# Antibody Fv variants against a bacterial RNA-binding S4 domain-containing protein

Target, an RNA-binding S4 domain-containing protein from Bacteria (residues written without a prefix): MMDIPIRDEVIRLGQFLKLANLIDSGSEAKAVIADGSVQVNGEVETRRGRQLRVDDVVTVGGQSARVIAE

Starting Fv (heavy chain H: and light chain L:, each numbered sequentially): VH: QVQLVESGGGVVRPGRSLRLSCAASGFTLSKYDMNWVRQAPGKGLEWVAYIFTSPSVVVYRDSVKGRFTISRDDSKNTLYLQMNSLRTEDTAVYYCARGLQLYYKGKKGNSGMDVWGLGTTVTVSS VL: DIVMTQSPLSLSVTPGEPASISCRSSQSLLALFGFNFLDWYLQKPGHSPQLLIYLASNRASGVPDRFSGSGSGTEYTLKISRVEAEDVGVYYCMQSKLFPRTFGQGTKLEIK

This is the structural model for those sequences.
């Protein structure tokens, strides 16, 4: 599991997928999230704007990243 | 030699509690995602719970959420499953299992379970 | 939840002959970066499960090369090129793409 630091108190799911490099450069975060391939803390999340905070874990295709503080 | 050994199983009445332990040797348990998997008598395998290397993040199958708690003690190199409000349908052999670590283009992931414990039997009956 | 369906549920094989077990998922196990998150396990009689194949086609350490996995998307196959007596047991597929992790029903392999 990768630890990904964020500067602010929250980050939106779509931004986090890019920051953590969890999406393909040719993929759009909206499409990946909408098709149910993304889970936050083990539950499917379909909202690109879902707010993530420190200790939240995002899983995409068997890979996981955790939000941490800078 | 890498090994996982479960203990703490037994026979209990519905509504009671048990705590399962899984002692790891030959590797540092806190560096791996860990699983509990169960198998009812004569039935197939059923995933129960998952703990990421971050101890604040756990995932449960729906039927045990709110009743079971997965945790670990890094100083003892031991994984736990606290099982409260046990039901007859929780009767099974319980295995702990180590998540297989994957590396691709500098990224870490987990797939599957490469080391399994010996299992401990939990029987819930009136 | 991703439903995993195995076929056949039971298989009786003459020693030295090949065996093939299928696993179908209710949705694609293909993920970003091109991996298929499908594993195969063997549970020998009286033993805990052991990993055979991970990411659809990779043999786990110590697994004989007579075992091979293939497939992509929603359909996967485990093949044993020449069945031996020690291969007796129940074979399970499992998906590791999403939570909850889910297993197939199992395929019991017996020797004729």
């Amino acid at each position: 599991m990768m630890d990904i630091p964020i500067r602010d108190e929250v980050i939106r799911l779509g931004q986090f997928l890019k920051l953590a490099n969890l999406i393909d450069s040719g993929s759009e975060a909206k499409a990946v999230i909408a098709d149910g391939s993304v889970q936050v803390n083990g539950e499917v999340e379909t909202r690109r704007g879902r707010q993530l905070r420190v200790d939240d874990v995002v899983t995409v295709g068997g890979q996981s990243a955790r939000v941490i503080a800078e | 030699q890498v090994q996982l050994v479960e203990s703490g199983g037994g026979v209990v009445r519905p509504g009671r509690s048990l705590r399962l332990s899984c002692a790891a040797s030959g590797f540092t348990l806190s560096k791996y995602d860990m699983n509990w998997v169960r198998q009812a008598p004569g039935k197939g395998l059923e995933w129960v719970a998952y703990i990421f290397t971050s101890p604040s993040v756990v995932v449960y199958r729906d039927s045990v959420k709110g009743r079971f708690t997965i945790s670990r003690d890094d100083s003892k190199n031991t994984l736990y499953l606290q099982m409260n409000s046990l039901r007859t349908e929780d009767t099974a052999v319980y295995y702990c299992a180590r998540g297989l670590q994957l590396y691709y283009k500098g990224k870490k992931g987990n797939s599957g379970m490469d080391v399994w414990g010996l299992g401990t039997t939990v029987t819930v009956s009136s | 939840d991703i439903v995993m369906t195995q076929s056949p549920l039971s298989l009786s094989v003459t020693p030295g002959e090949p065996a093939s077990i299928s696993c179908r998922s209710s949705q694609s196990l293909l993920a970003l970066f091109g991996f298929n998150f499908l594993d195969w396990y063997l549970q020998k009689p009286g033993h805990s499960p052991q990993l055979l194949i991970y990411l659809a086609s990779n043999r786990a350490s110590g697994v004989p090369d007579r075992f091979s996995g293939s497939g992509s998307g929603t359909e996967y196959t485990l093949k044993i090129s020449r069945v031996e007596a020690e291969d007796v047991g129940v074979y399970y597929c499992m998906q590791s793409k999403l939570f909850p992790r889910t297993f197939g029903q199992g395929t019991k392999l017996e020797i004729k």

All structures and effects described here come from computational prediction, and none has been measured in a laboratory.

## K to G at position H:107

In CDR-H3, H:K107 rests against target M2 and N21 and hydrogen-bonds to the N21 backbone. The mutant with glycine here is predicted to be a hit comparable to the starting design, which remains the incumbent, meaning the best design so far. Glycine only grazes M2 and Q63, while H:Y104 gains packing against Q63, possibly offsetting the loss.

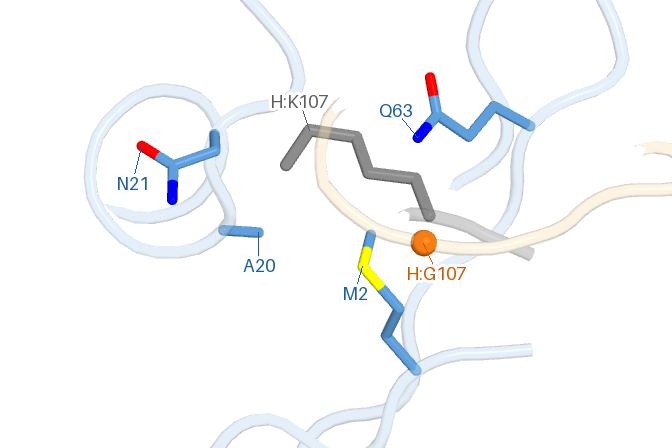
K to G at position H:107 beside target M2, A20, N21 and Q63, with the old side chain gray, the new one orange and the target blue. The close-ups each come from a single predicted structure, whose polar contacts are dashed; the text counts only contacts that most of the models share.

## G to V at position H:109

H:G109, also in CDR-H3, makes marginal contact with target G62 and Q63. Once valine is introduced, the modelled binder becomes neither tighter nor weaker, and the incumbent stays. Valine's contact is just as marginal, so its added nonpolar surface appears to go unused.

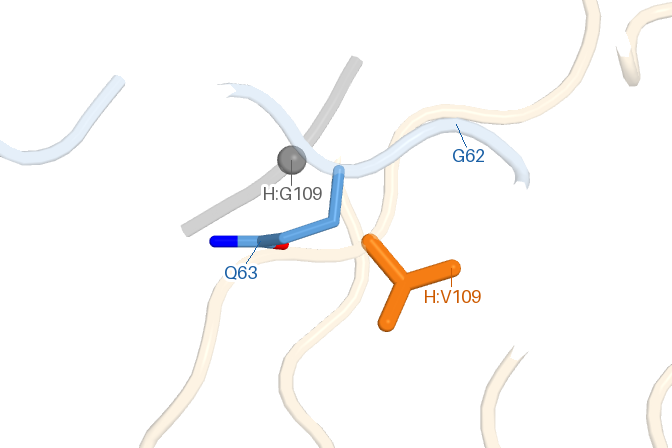
G to V at position H:109, with target G62 and Q63.

## F to N at position L:33

The ring of L:F33, in CDR-L1, lies against target Q63. With asparagine, the mutant is predicted to rank far above the incumbent as a binder, and the change is carried forward. L:N33 hydrogen-bonds to the G61 backbone, and H:K107 gains a bond to the A20 backbone. Packing of L:A31 on G61 and of L:L32 on I23 is lost. Glycines leave a loop's main chain accessible, which probably suits a small amide better than an aromatic ring.

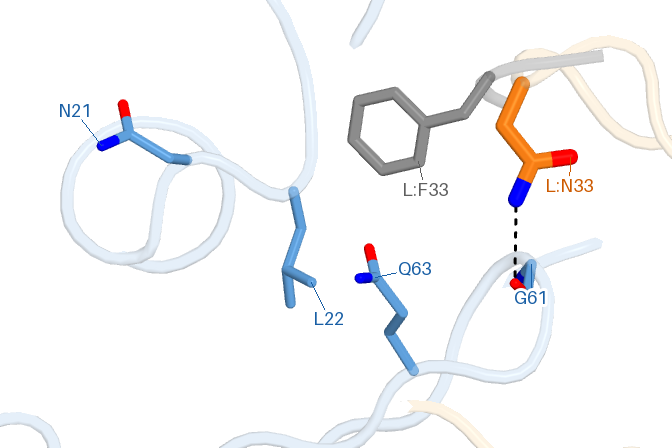
F to N at position L:33, with target N21, L22, G61 and Q63.

## P to K at position L:100

L:P100, in CDR-L3, has no persistent contact with the target. The result for lysine is that predicted binding deteriorates sharply, so proline is kept. L:K100 forms a salt bridge with E43. Backbone hydrogen bonds appear from H:K107 to Q63 and from L:K97 to Q39, and L:F99 reaches T59, but H:F52 leaves S64 and L:L98 leaves S37. Proline may hold the loop in a shape worth more than the added contacts.

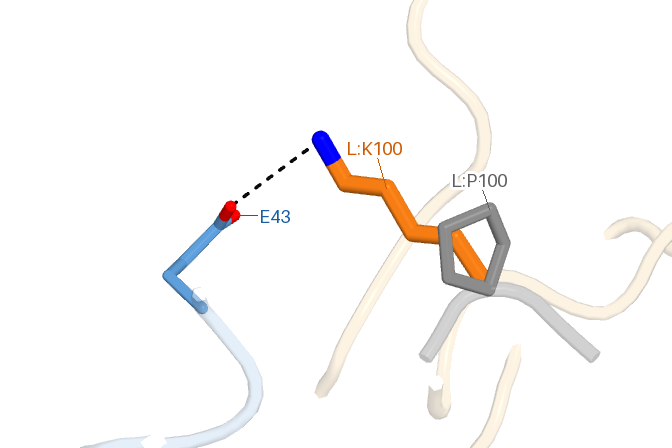
P to K at position L:100, with target E43.

## F to I at position L:99

L:F99, in CDR-L3, packs against target Q39 and G42 and hydrogen-bonds to Q39 through its backbone. Isoleucine here sends predicted binding far down relative to the incumbent and is not retained. The new residue cannot be placed reliably, so its contacts offer no explanation. A flat ring may simply cover this surface better than a branched chain.

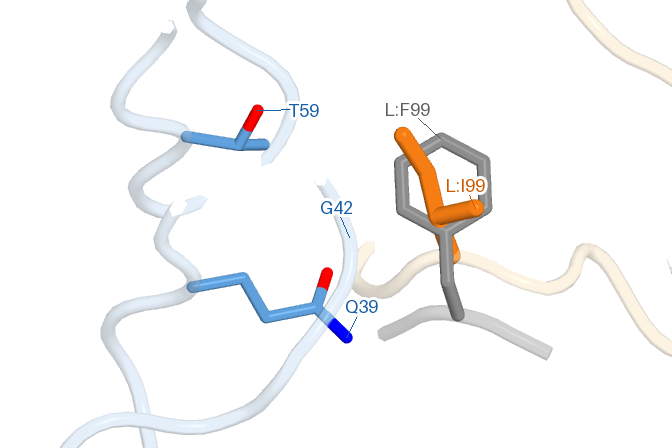
F to I at position L:99, with target Q39, G42 and T59.

## G to L at position H:109

In the incumbent carrying L:N33, H:G109 still only brushes target G62 and Q63. Introducing leucine gives a large decline in predicted binding, and glycine stays. Leucine packs against Q63, H:K107 gains packing on N21 and Q63, and H:N110 does so on G62. These gains do not explain the decline. One possibility is that CDR-H3 pays a conformational cost to accommodate the side chain.

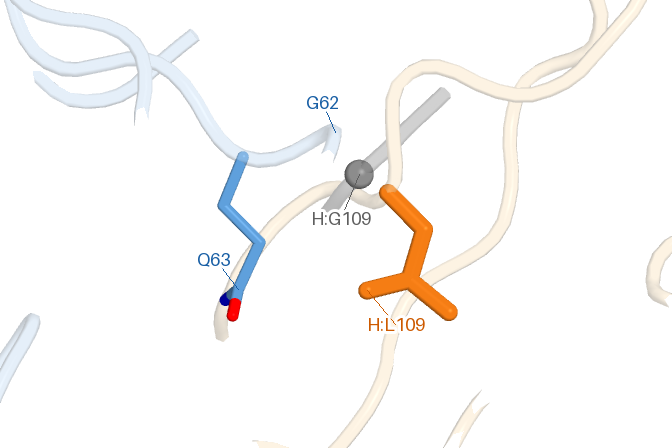
G to L at position H:109, with target G62 and Q63.

## S to W at position H:54

H:S54, in CDR-H2, is in faint contact with target R66. The mutant with tryptophan is predicted to be a much weaker hit than the incumbent and is set aside. The indole lies against target M1, V57 and R66, so lack of contact is not the explanation. Its bulk may crowd the patch that H:F52 already occupies.

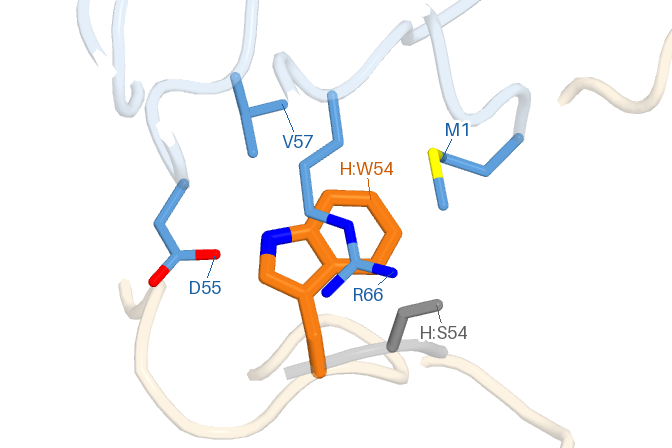
S to W at position H:54, with target M1, D55, V57 and R66.

## K to P at position H:108

H:K108, in CDR-H3, just reaches target Q63. Once proline is introduced, the Fv becomes a tighter binder in the prediction, and this mutant is the new incumbent. H:P108 sits against M2, and the neighbouring H:K107 gains a backbone hydrogen bond to Q63. Proline restricts main-chain rotation and plausibly steadies the loop with its backbone facing the target.

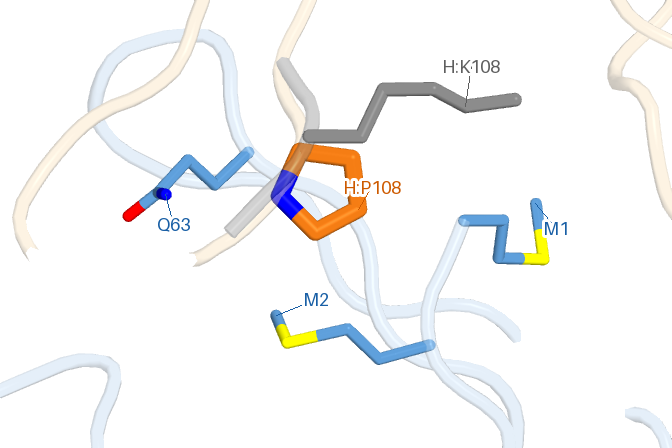
K to P at position H:108, with target M1, M2 and Q63.

## F to I at position L:99, with H:P108 present

L:F99 still covers target Q39 and G42 and bonds to Q39 through its backbone. With isoleucine, the mutant is expected to rank below the incumbent, so phenylalanine remains. L:I99 keeps the hydrogen bond but loses the packing. This suggests that the ring contributes something the main-chain bond cannot supply alone.

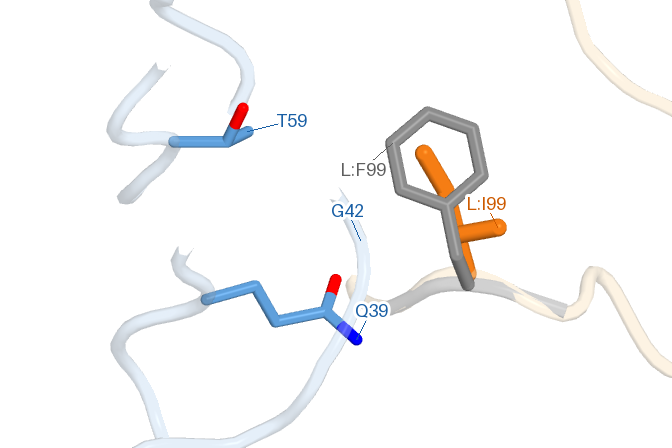
F to I at position L:99, with target Q39, G42 and T59.

## P to K at position L:100, with H:P108 present

L:P100 lacks a stable target contact in this incumbent too. For lysine, the conclusion is that computed binding deteriorates greatly, and the change is dropped. This time lysine finds no steady partner. L:K97 again gains a backbone bond to Q39 and L:F99 reaches T59, while H:P108 parts from M2 and L:L98 from S37. Similar shifts in both backgrounds support a role for proline in shaping CDR-L3.

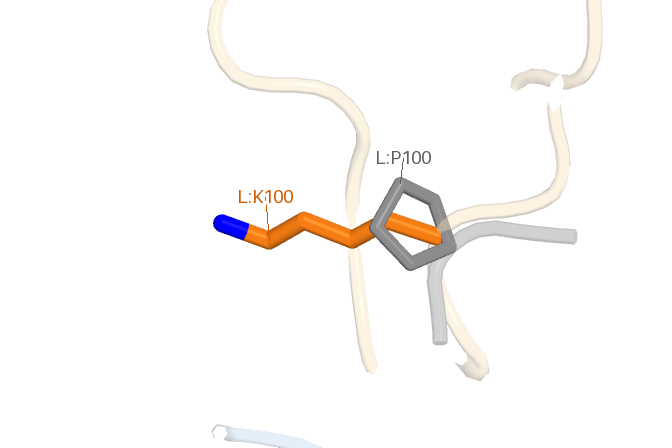
P to K at position L:100, with no target residue near enough to be drawn.

## L to V at position L:98

L:L98, in CDR-L3, lies across target S37 and Q39. Valine here brings predicted binding steeply down from the incumbent, which is retained. The shorter side chain only skims Q39. Although L:A31 gains packing on G61, CDR-H3 loses the H:K105 salt bridge to D24 and the backbone bonds from H:Y104 and H:K107 to Q63. Leucine's reach may help seat the whole Fv.

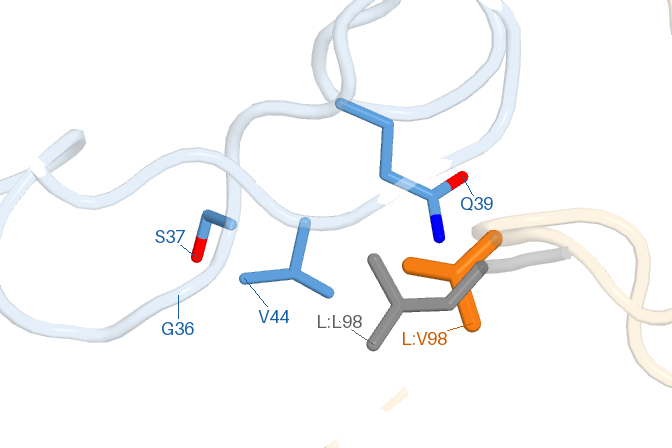
L to V at position L:98, with target G36, S37, Q39 and V44.

## K to W at position H:107

H:K107 now contacts target M2 and N21 and makes a backbone hydrogen bond to Q63. Introducing tryptophan produces a large decline in modelled binding, so lysine stays. H:W107 packs against M2, A20, L22 and Q63, and L:A31 meets G61, but neither H:107 nor H:Y104 keeps its backbone bond to Q63. Since glycine is tolerated in the starting design, excess bulk displacing the loop is a likelier cause than loss of charge.

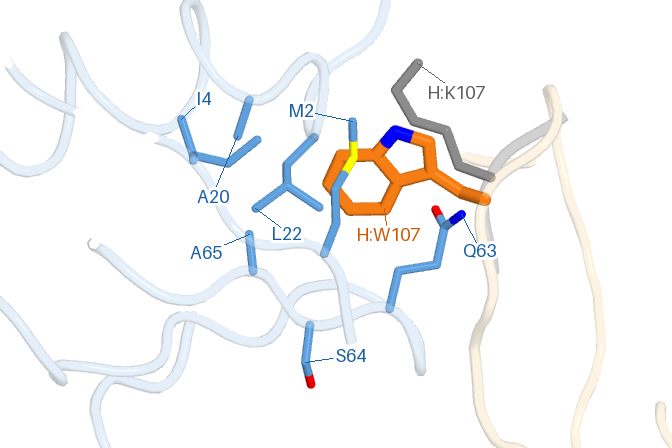
K to W at position H:107, with target residues including M2, A20, L22 and Q63.

## G to N at position H:109

H:G109, now following a proline, touches target G62 and Q63 only lightly. The mutant with asparagine is a weaker predicted hit than the incumbent and is not kept. H:N109 packs against both residues and L:L32 reaches I23, but H:Y104 and H:K107 lose their backbone bonds to Q63. The polar amide may disturb this network without supplying a bond of its own.

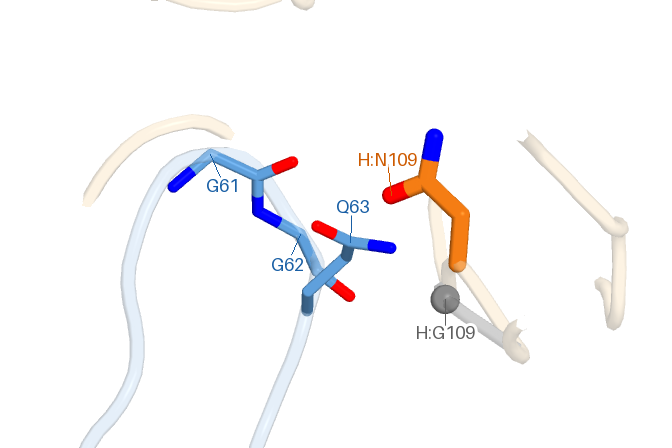
G to N at position H:109, with target G61, G62 and Q63.

## K to N at position L:97

L:K97, in CDR-L3, hydrogen-bonds to target S37. Once asparagine is introduced, the Fv is predicted to become a much weaker binder, and the incumbent stands. L:N97 instead contacts G61 and forms a main-chain hydrogen bond with the G62 backbone. L:A31 also meets G61, and L:N33 bonds to Q63. Meanwhile H:K105 loses its salt bridge to D24, and H:Y104 and H:K107 lose their bonds to Q63. The light chain seems to engage this loop at the expense of CDR-H3.

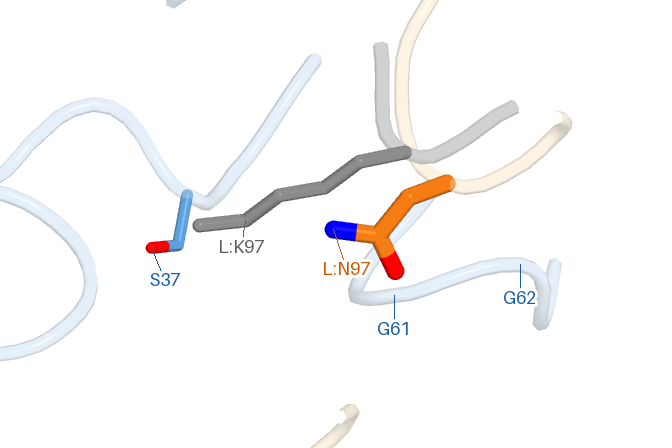
K to N at position L:97, with target S37, G61 and G62.

## F to E at position H:52

H:F52, in CDR-H2, covers target M1, V57 and S64. With glutamate, the mutant is expected to rank far below the incumbent as a binder and is discarded. H:E52 hydrogen-bonds to S64 but gives up the ring's packing. Contacts of H:V57 with N41, H:P108 with M2 and L:F99 with G42 also disappear. A carboxylate is costly to desolvate and probably suits the nonpolar methionine and valine poorly.

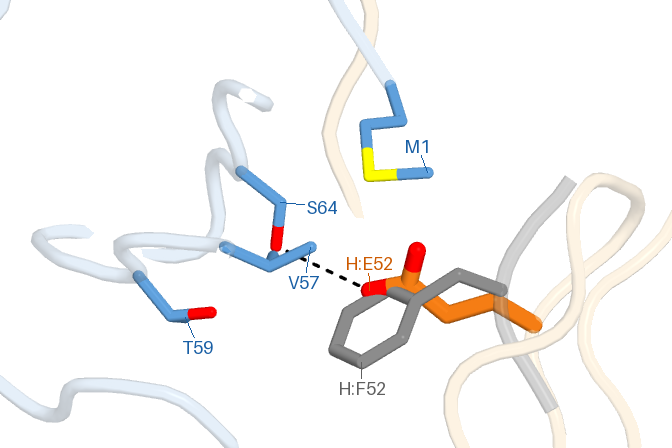
F to E at position H:52, with target M1, V57, T59 and S64.

## G to L at position H:109, with H:P108 present

H:G109 remains in glancing contact with target G62 and Q63. The result for leucine is that predicted binding improves, and this mutant becomes the incumbent. H:L109 packs against both residues, while H:P108 exchanges its M2 contact for a backbone hydrogen bond to Q63. The earlier leucine mutant differs only in having lysine at H:108, so the benefit depends on that neighbour. Proline may preset the loop so that leucine fits without disturbing the bonds that asparagine costs.

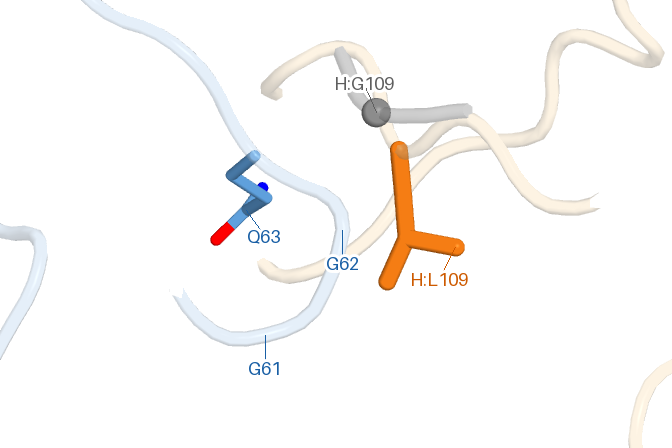
G to L at position H:109, with target G61, G62 and Q63.

## L to S at position L:98

L:L98 continues to rest on target S37 and Q39. Serine here takes predicted binding far down from the incumbent, and leucine is kept. L:S98 scarcely reaches Q39, H:S54 loses its packing on M1, and L:L32 gains contact with target V32. Since nonpolar valine and polar serine both fare poorly, side-chain length appears to matter here.

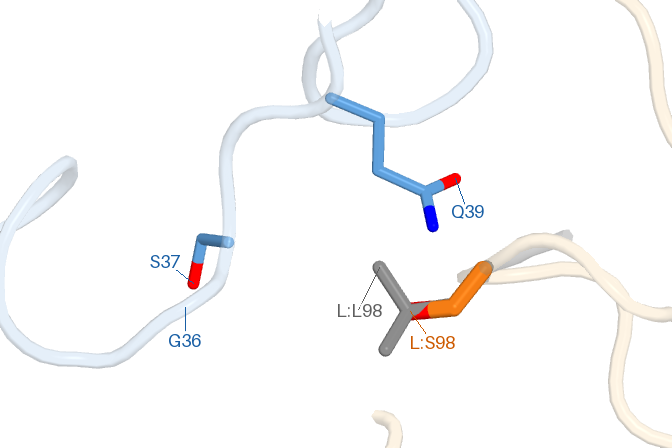
L to S at position L:98, with target G36, S37 and Q39.

## Final design: F to N at L:33, K to P at H:108 and G to L at H:109

The best design overall carries these three changes. Its predicted binding is far better than that of the starting Fv, and its interface is modelled with confidence.

Final Fv: VH: QVQLVESGGGVVRPGRSLRLSCAASGFTLSKYDMNWVRQAPGKGLEWVAYIFTSPSVVVYRDSVKGRFTISRDDSKNTLYLQMNSLRTEDTAVYYCARGLQLYYKGKPLNSGMDVWGLGTTVTVSS VL: DIVMTQSPLSLSVTPGEPASISCRSSQSLLALNGFNFLDWYLQKPGHSPQLLIYLASNRASGVPDRFSGSGSGTEYTLKISRVEAEDVGVYYCMQSKLFPRTFGQGTKLEIK

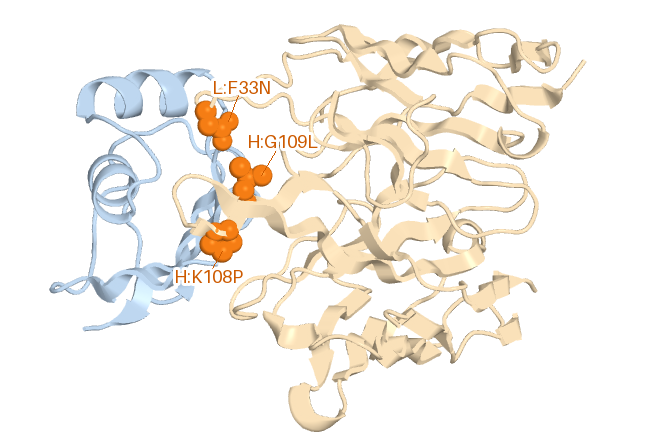
The final complex, with the target pale blue, the binder pale orange and the side chains that differ from the start as orange spheres.

## What the predictions favor

At target G61, G62 and Q63, the predictions favor hydrogen bonds involving the main chain. A small amide at L:33 bonds to the G61 backbone, beside the packing of L:F37. In CDR-H3, the backbones of H:Y104, H:K107 and H:P108 bond to Q63, and that of H:N110 to G62. Proline is favored at H:108, and leucine at H:109 only alongside it.

Elsewhere, the preference is for well-fitted nonpolar side chains: an aromatic ring at H:52 against target M1, V57 and S64, another at L:99 against Q39 and G42, and leucine at L:98 across S37 and Q39. CDR-L3 also does best with lysine at L:97 and proline at L:100. Salt bridges from H:K105 to D24 and from framework H:K65 to E43 complete the polar contacts, though no mutant tests them directly.

The predictions disfavor tryptophan at H:54 or H:107, glutamate at H:52, asparagine at H:109 or L:97, smaller side chains at L:98 or L:99, and lysine at L:100. Added contacts alone are a poor guide against this target, especially when they come at the cost of the CDR-H3 backbone bonds to Q63.